The target was barrier-to-autointegration factor, with the sequence: MTTSQKHRDFVGEPMGDKPVRCLAGIGEVLGQKLECRGFDKAYMVLGQFLVLKKDEDLFREWLNDICGANAKQSQDCFECLREWCDAFL

The starting antibody Fv, numbered sequentially along each chain, was: VH: QVQLVQSGAEVKKPGASVKVSCKASGYDVLYFLTHWVRQAPGQGLEWMGYINFANGEAKYNEKFKGKATMTSDTSASTAYMELSSLRSDDTAVYYCARSTFTTILFKYWGQGTTVTVSS VL: DIVMTQSPSTLSASVGDRVTITCKASQSIIFLVAWYQQKPGKAPKLLISDADNLQSGVPSRFSGSGSGTEFTLTISSLQPDDFATYFCQQDKDLSATFGQGTKLEIK

A model of the two together, with the target as the first chain:
Amino acid sequence: MTTSQKHRDFVGEPMGDKPVRCLAGIGEVLGQKLECRGFDKAYMVLGQFLVLKKDEDLFREWLNDICGANAKQSQDCFECLREWCDAFL
Amino acid sequence: QVQLVQSGAEVKKPGASVKVSCKASGYDVLYFLTHWVRQAPGQGLEWMGYINFANGEAKYNEKFKGKATMTSDTSASTAYMELSSLRSDDTAVYYCARSTFTTILFKYWGQGTTVTVSS
Amino acid sequence: DIVMTQSPSTLSASVGDRVTITCKASQSIIFLVAWYQQKPGKAPKLLISDADNLQSGVPSRFSGSGSGTEFTLTISSLQPDDFATYFCQQDKDLSATFGQGTKLEIK
């Protein structure tokens, strides 16, 4: 398994007010869709991840529902949040 | 597997009431909304409202306020909808469907419950 | 409230045809529209979300497009399994408003 530089940058520090597009798997298109639904900050997506109890299948289904993330995009985002949580929560 | 199973068909006379159930399995009902959608014979889909298991509160389409009462039993993972003072134009198939709190997209539906109101 | 208006109400077509169904919103819903297929006696099935996001297991002959107030569902080469009723639904407001439906019939 290889991780992107975006993933490594994200999980290496507290997320603060980082925009949602800083999450691995979330580029400009998905980020815009998330922002249109009120999810403009990475911590908002973290909130949903935690509400879903870090369940991979539920979170990835939700991410597809909310912004149309495909299998790779939702996997990357899930793994990014899971690793961030392991480090900081 | 996510599944919504509804109670069986009902035949009622005008003036009676009916209570339809929707039992969820394969997921935790506290993290989702359960909606009710009506379809009269030969007609389209009408959203009736939802119940939130987490706080027990319902939101209703204004058209169905006073007609429908939506409740839940979290321990049974079951949502209910009661229709009161039935009339012949309440004859329809009633579906339950699941959404998240953030999108109103219905990937999972119950099989439908036919309620027939006839004299 | 957002009103969703579909056209046509009924569409007759043959196997192999390309068909297009249109949905118009009374105000901008950006791209927040879903499309459902319903066969007699069955619950609706979600086909497309966010105007163009094809759901898992839905054949690639189905596609969606549009933004703002006008949206289309297209079936590129109609199959026998596709004769059904189709509904659009707005997902911008907290209420789920459906279009009135388009019945796709065999010619």
């Amino acid at each position: 398994m290889t991780t992107s530089q975006k993933h490594r940058d994200f999980v290496g520090e507290p997320m603060g007010d980082k925009p949602v597009r800083c999450l691995a798997g979330i580029g400009e298109v998905l980020g815009q869709k998330l922002e249109c639904r009120g999810f403009d900050k990475a911590y908002m997506v973290l909130g949903q991840f935690l509400v879903l109890k870090k369940d991979e299948d539920l979170f990835r289904e939700w991410l597809n529902d909310i912004c149309g993330a495909n299998a790779k995009q939702s996997q990357d985002c899930f793994e990014c949040l899971r690793e961030w949580c392991d480090a900081f929560l | 597997q996510v599944q919504l199973v509804q109670s069986g068909a009902e035949v009622k006379k005008p003036g009676a009431s009916v209570k339809v159930s929707c039992k969820a399995s394969g997921y935790d009902v506290l993290y989702f909304l359960t909606h009710w959608v009506r379809q009269a014979p030969g007609q389209g889909l009408e959203w009736m409202g939802y119940i939130n298991f987490a706080n027990g509160e319902a939101k209703y389409n204004e058209k169905f306020k006073g007609k429908a009462t939506m409740t839940s039993d979290t321990s049974a993972s079951t949502a209910y909808m009661e229709l009161s003072s039935l009339r012949s134009d309440d004859t329809a198939v009633y579906y339950c469907a699941r959404s998240t709190f953030t999108t109103i997209l219905f990937k999972y539906w119950g099989q439908g419950t036919t309620v027939t109101v006839s004299s | 409230d957002i009103v969703m208006t579909q056209s046509p109400s009924t569409l007759s077509a043959s196997v192999g045809d390309r068909v297009t169904i249109t949905c118009k919103a009374s105000q901008s819903i950006i791209f927040l529209v879903a499309w459902y297929q319903q066969k007699p006696g069955k619950a609706p099935k979600l086909l497309i979300s966010d105007a163009d996001n094809l759901q898992s297991g839905v054949p690639s002959r189905f596609s969606g497009s549009g933004s703002g107030t006008e949206f289309t569902l297209t079936i590129s080469s109609l199959q026998p399994d596709d004769f059904a009723t189709y509904f659009c639904q707005q997902d911008k407001d907290l209420s789920a408003t459906f279009g009135q439906g388009t019945k796709l019939e065999i010619k």

All structures and outcomes below were predicted by computation, and none was measured in the laboratory.

The first mutant, light Leu32Tyr, underperformed the starting design in silico. The leucine had rested against target Arg37, but the mutant could not be placed reliably on the target, so its contacts offered no explanation. The starting design remained the baseline, the best design so far.

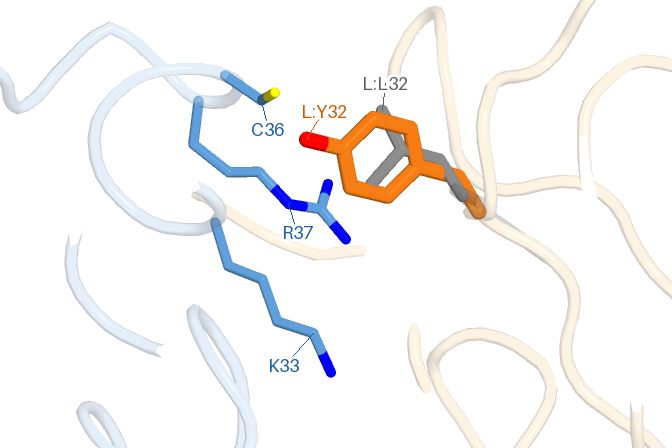
Light Leu32Tyr is shown with target Lys33, Cys36 and Arg37, with the old side chain gray, the new one orange and the target residues blue. Each close-up shows one of several predicted models, with close polar atoms joined by dashes; the text counts only contacts that most of the models share.

Light Asn53Thr produced a large predicted gain. The asparagine had only grazed target Asn64 and Gly68, whereas the threonine formed a hydrogen bond with target Lys33. Trading marginal contacts for a defined polar one probably contributed, and this mutant became the baseline.

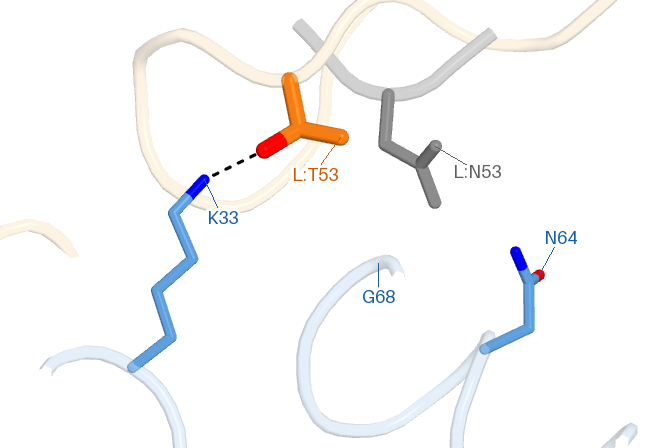
Light Asn53Thr is shown with target Lys33, Asn64 and Gly68.

Light Ile30Leu left predicted affinity about the same and was not kept. Both isomers lay against target Cys36, suggesting that either branching pattern could supply this nonpolar contact.

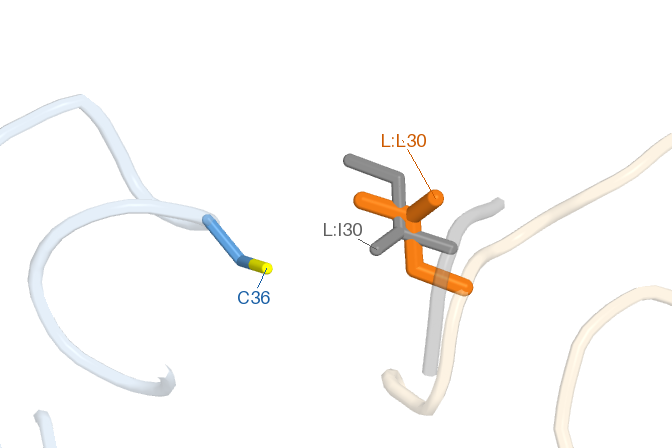
Light Ile30Leu is shown with target Cys36.

Heavy Thr103His roughly matched the baseline in silico. The threonine had touched target Arg37, Asp65 and Ile66, with a hydrogen bond to Asp65. Histidine gave up the Ile66 contact but stayed against the other two, hydrogen bonding to Arg37 and the Asp65 backbone. The exchanges appeared to balance, and threonine was retained.

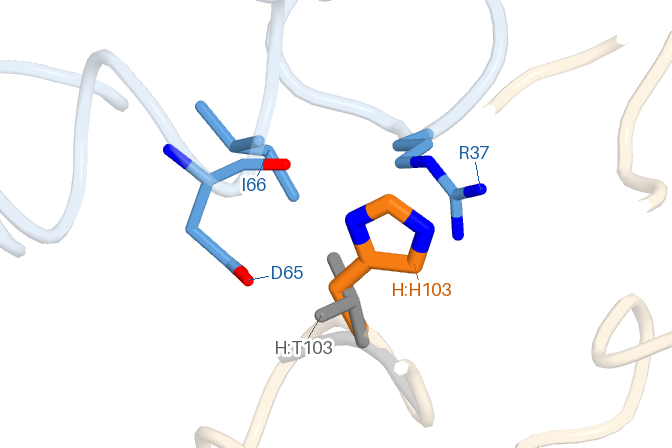
Heavy Thr103His is shown with target Arg37, Asp65 and Ile66.

With heavy Tyr31Val, predicted affinity fell sharply. The tyrosine had covered target Leu52 and Leu58, while valine met Leu52 and Lys53 in an altered pose. New contacts arose, including a salt bridge from heavy Asp28 to target Lys53, but heavy Thr100 lost target Asp65 and heavy Thr103 no longer leaned on target Arg37. The large ring was probably needed to span the two leucines, and it stayed in the baseline.

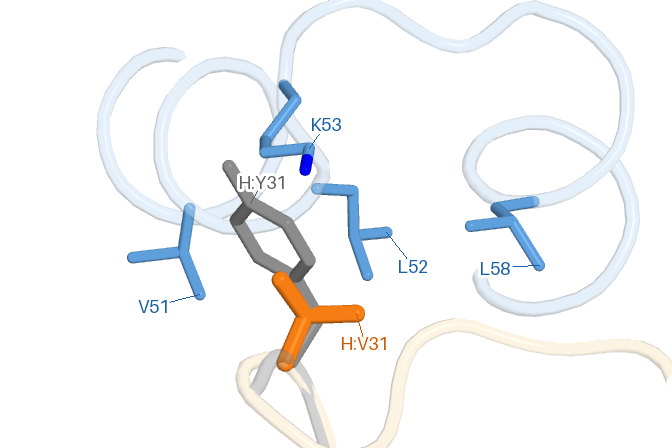
Heavy Tyr31Val is shown with target Val51, Leu52, Lys53 and Leu58, with the old binder overlaid on the new pose.

Heavy Thr100Gln outperformed the baseline in silico and was carried forward. Glutamine preserved the threonine's contact and hydrogen bond with target Asp65 and also reached target Trp62. Nearby, heavy Thr103 switched its hydrogen bond from target Asp65 to Arg37, and heavy Lys107 exchanged a hydrogen bond to target Asn64 for a salt bridge to Asp65. The longer polar side chain may have helped by meeting the aromatic ring while still pairing with the carboxylate.

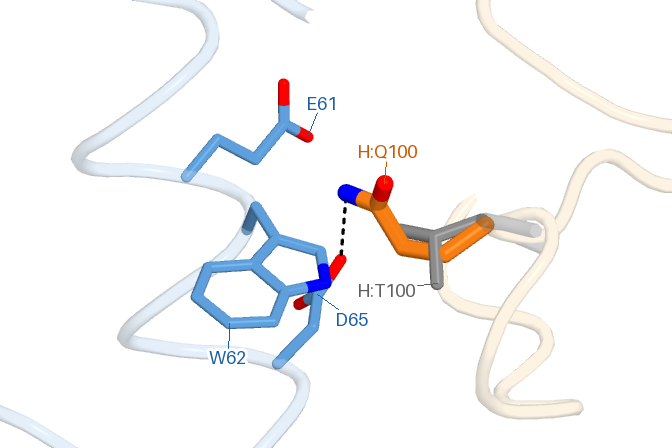
Heavy Thr100Gln is shown with target Glu61, Trp62 and Asp65.

Light Leu94Met made little difference to predicted affinity and was set aside. Neither side chain made a consistent contact with the target.

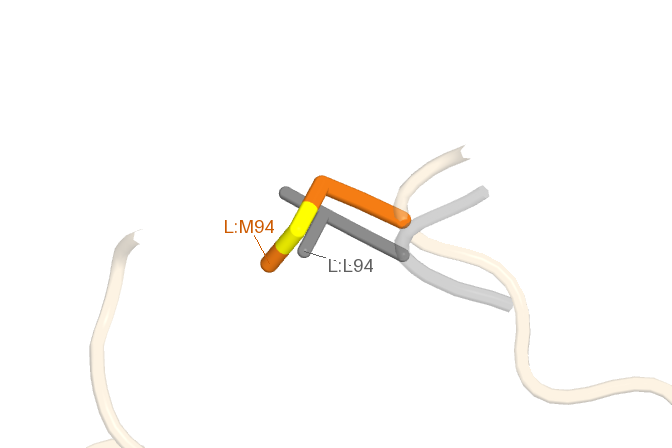
Light Leu94Met is shown with no target residue close enough to draw.

Light Ile30Leu, tried again on the updated baseline, was once more neutral in silico. The contact with target Cys36 persisted with either residue, and isoleucine stayed.

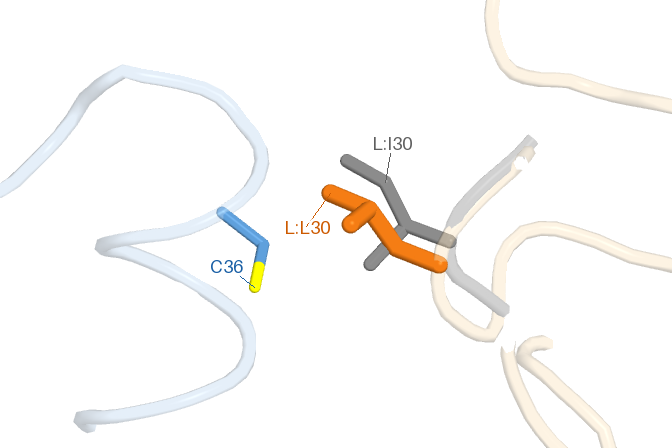
Light Ile30Leu is shown with target Cys36.

After light Asp52Ser, predicted affinity held roughly steady. The aspartate had formed a salt bridge with target Lys33, and serine had no lasting contact. The bridge apparently added little, as can happen when pairing two charges barely repays the cost of drawing them out of water. The mutation was not adopted.

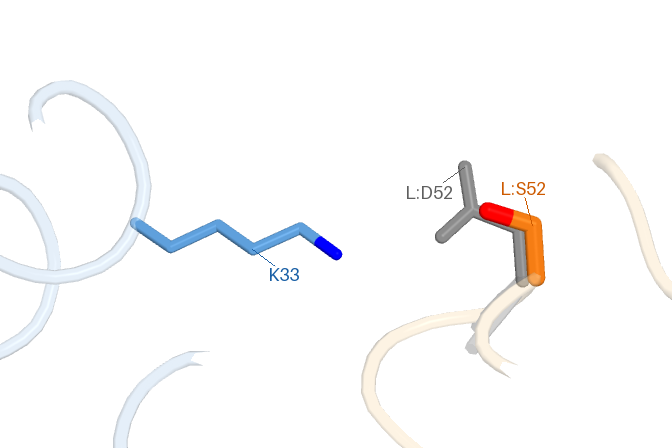
Light Asp52Ser is shown with target Lys33.

Heavy Phe32Lys caused a large predicted loss and was discarded. The phenylalanine had sat against target Leu58. Lysine instead formed a salt bridge with target Glu61, and heavy Lys107 gained a hydrogen bond to target Asn64. These polar contacts seemed a poor substitute for a ring covering a hydrophobic side chain.

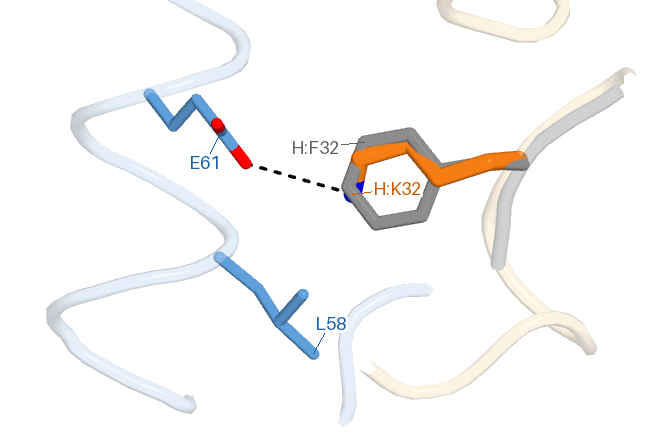
Heavy Phe32Lys is shown with target Leu58 and Glu61.

With light Phe31Ile, predicted affinity rose, and the mutant became the baseline. Both residues lay against target Lys33 and Cys36, so the contacts did not explain the gain. The smaller aliphatic side chain may simply have fitted this helical surface better.

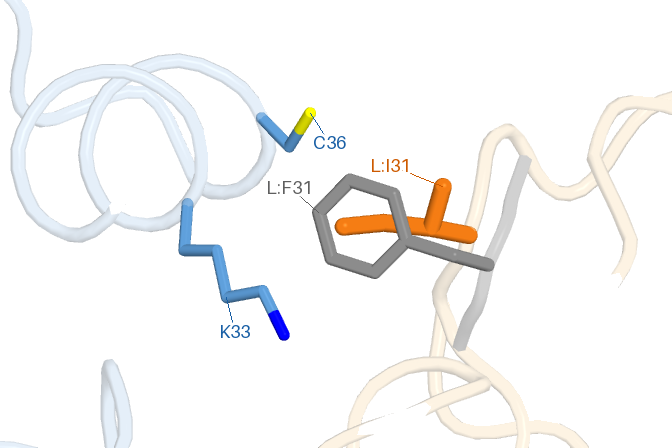
Light Phe31Ile is shown with target Lys33 and Cys36.

Light Leu32Asp underperformed in silico and was dropped. A salt bridge to target Arg37 replaced the leucine's nonpolar contact with it, and heavy Thr103 also ceased to rest on that arginine. Because light Asp50 and Asp91 already lay at target Arg37, a further acid may have crowded like charges together while removing useful packing.

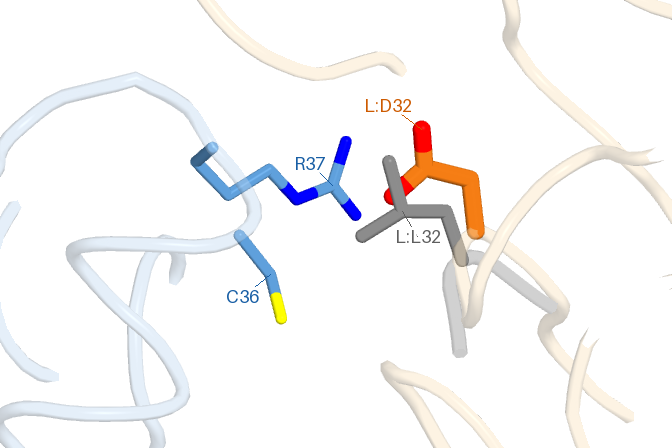
Light Leu32Asp is shown with target Cys36 and Arg37.

Heavy Phe101Lys performed on a par with the baseline in silico and was not retained. Neither residue engaged the target steadily, which probably explained why so different a side chain was tolerated. Heavy Lys107 gained a hydrogen bond to target Asn64 without evident benefit.

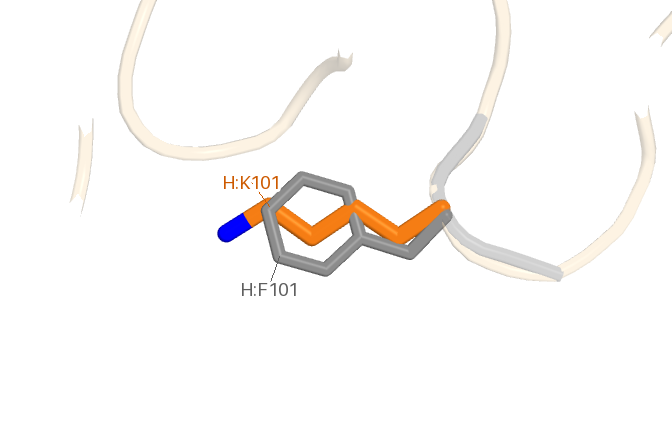
Heavy Phe101Lys is shown with no target residue close enough to draw.

Light Asp52Trp gave a predicted loss and was rejected. Tryptophan lay against target Lys33 in place of the salt bridge. Although heavy Phe32 gained a contact with target Glu61, packing was lost between light Ile30 and target Cys36, light Ile31 and target Lys33, and heavy Thr103 and target Arg37. Since serine had removed the bridge harmlessly on an earlier baseline, the bulk of the indole was the likelier cause.

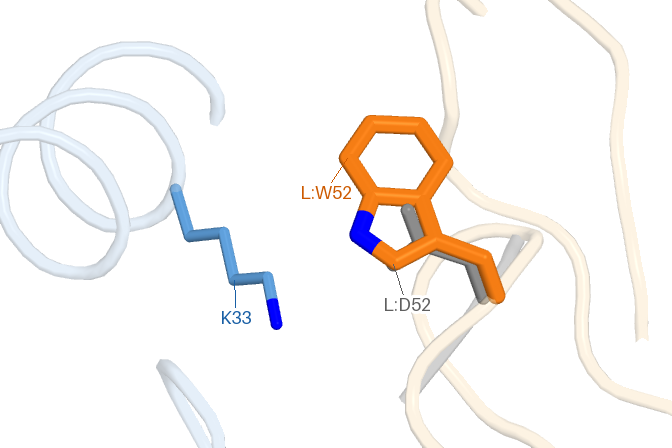
Light Asp52Trp is shown with target Lys33.

Light Asp50Asn left predicted affinity essentially unchanged. Asparagine still touched target Lys33, replaced the salt bridge to target Arg37 with a hydrogen bond, and added another to the backbone of target Ile66. Heavy Lys107 also gained a salt bridge to target Glu61. These contacts may have offset the lost charge, and the baseline kept its aspartate.

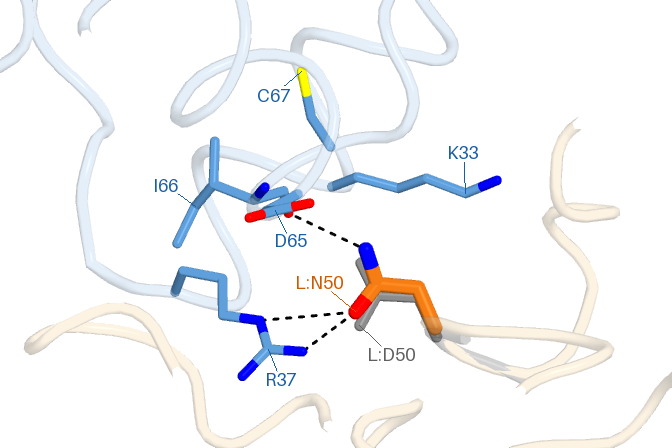
Light Asp50Asn is shown with target Lys33, Arg37, Asp65, Ile66 and Cys67.

With heavy Phe32Leu, predicted affinity fell, and phenylalanine was retained. Leucine did not maintain the contact with target Leu58 or find another, although heavy Lys107 picked up contacts with target Asn64 and Asp65. Together with the lysine mutant, this suggested that the position needed the reach or shape of the ring as well as hydrophobicity.

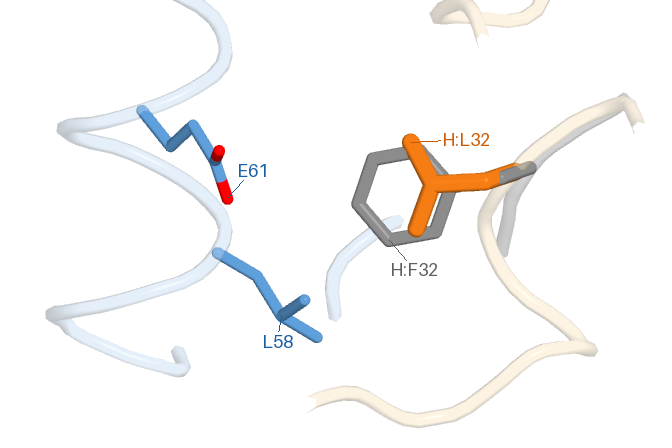
Heavy Phe32Leu is shown with target Leu58 and Glu61.

Light Ile31Tyr underperformed the baseline in silico and was not kept. Tyrosine touched target Lys33 and Cys36, as isoleucine had, but heavy Thr103 and light Leu32 lost their packing against target Arg37, as did light Asp50 against target Lys33. Both aromatic residues had thus fared worse than isoleucine here, possibly because a ring hindered the seating of neighboring side chains.

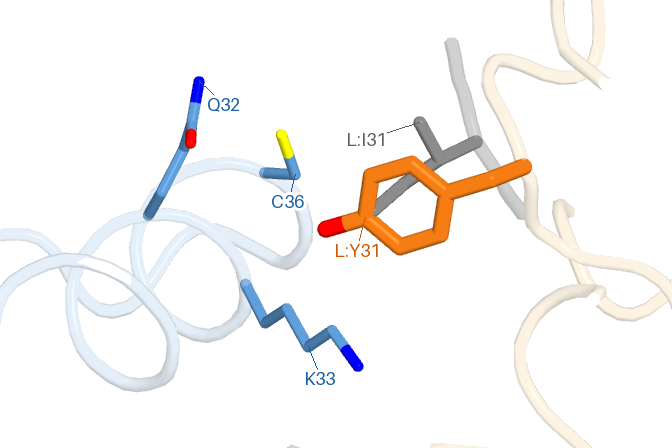
Light Ile31Tyr is shown with target Gln32, Lys33 and Cys36.

The best design overall combined light Asn53Thr, heavy Thr100Gln and light Phe31Ile. It far outperformed the starting design in silico, and its interface was predicted with confidence. Its sequence was: VH: QVQLVQSGAEVKKPGASVKVSCKASGYDVLYFLTHWVRQAPGQGLEWMGYINFANGEAKYNEKFKGKATMTSDTSASTAYMELSSLRSDDTAVYYCARSQFTTILFKYWGQGTTVTVSS VL: DIVMTQSPSTLSASVGDRVTITCKASQSIIILVAWYQQKPGKAPKLLISDADTLQSGVPSRFSGSGSGTEFTLTISSLQPDDFATYFCQQDKDLSATFGQGTKLEIK

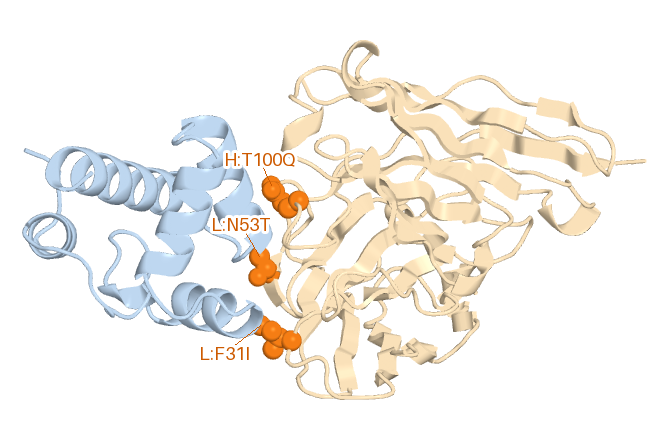
The final complex is shown with the target in pale blue, the binder in pale orange and the side chains that differ from the start as orange spheres.

Taken together, the predictions favored aromatic residues at heavy 31 and 32, covering the hydrophobic patch of target Leu52 and Leu58. They preferred a longer polar side chain, glutamine, at heavy 100, where it spanned target Trp62 and Asp65. On the light chain, they favored threonine at 53 to hydrogen bond with target Lys33, and branched aliphatic residues at 30, 31 and 32 against target Lys33, Cys36 and Arg37. Heavy Arg98, Thr102 and Lys107 and light Asp91 made polar contacts with target Glu61, Trp62, Asp65 and Arg37, respectively, but were never mutated, so their importance remained untested. Light 50 and 52 and heavy 103 each accepted another polar residue, while light 94 and heavy 101 made no steady contact and tolerated the mutations tried.

The predictions disfavored replacing the rings at heavy 31 and 32 with aliphatic or charged residues, and placing bulky aromatics at light 31, 32 or 52. They also disfavored giving up nonpolar packing for a salt bridge, an exchange that lowered predicted affinity at both heavy 32 and light 32.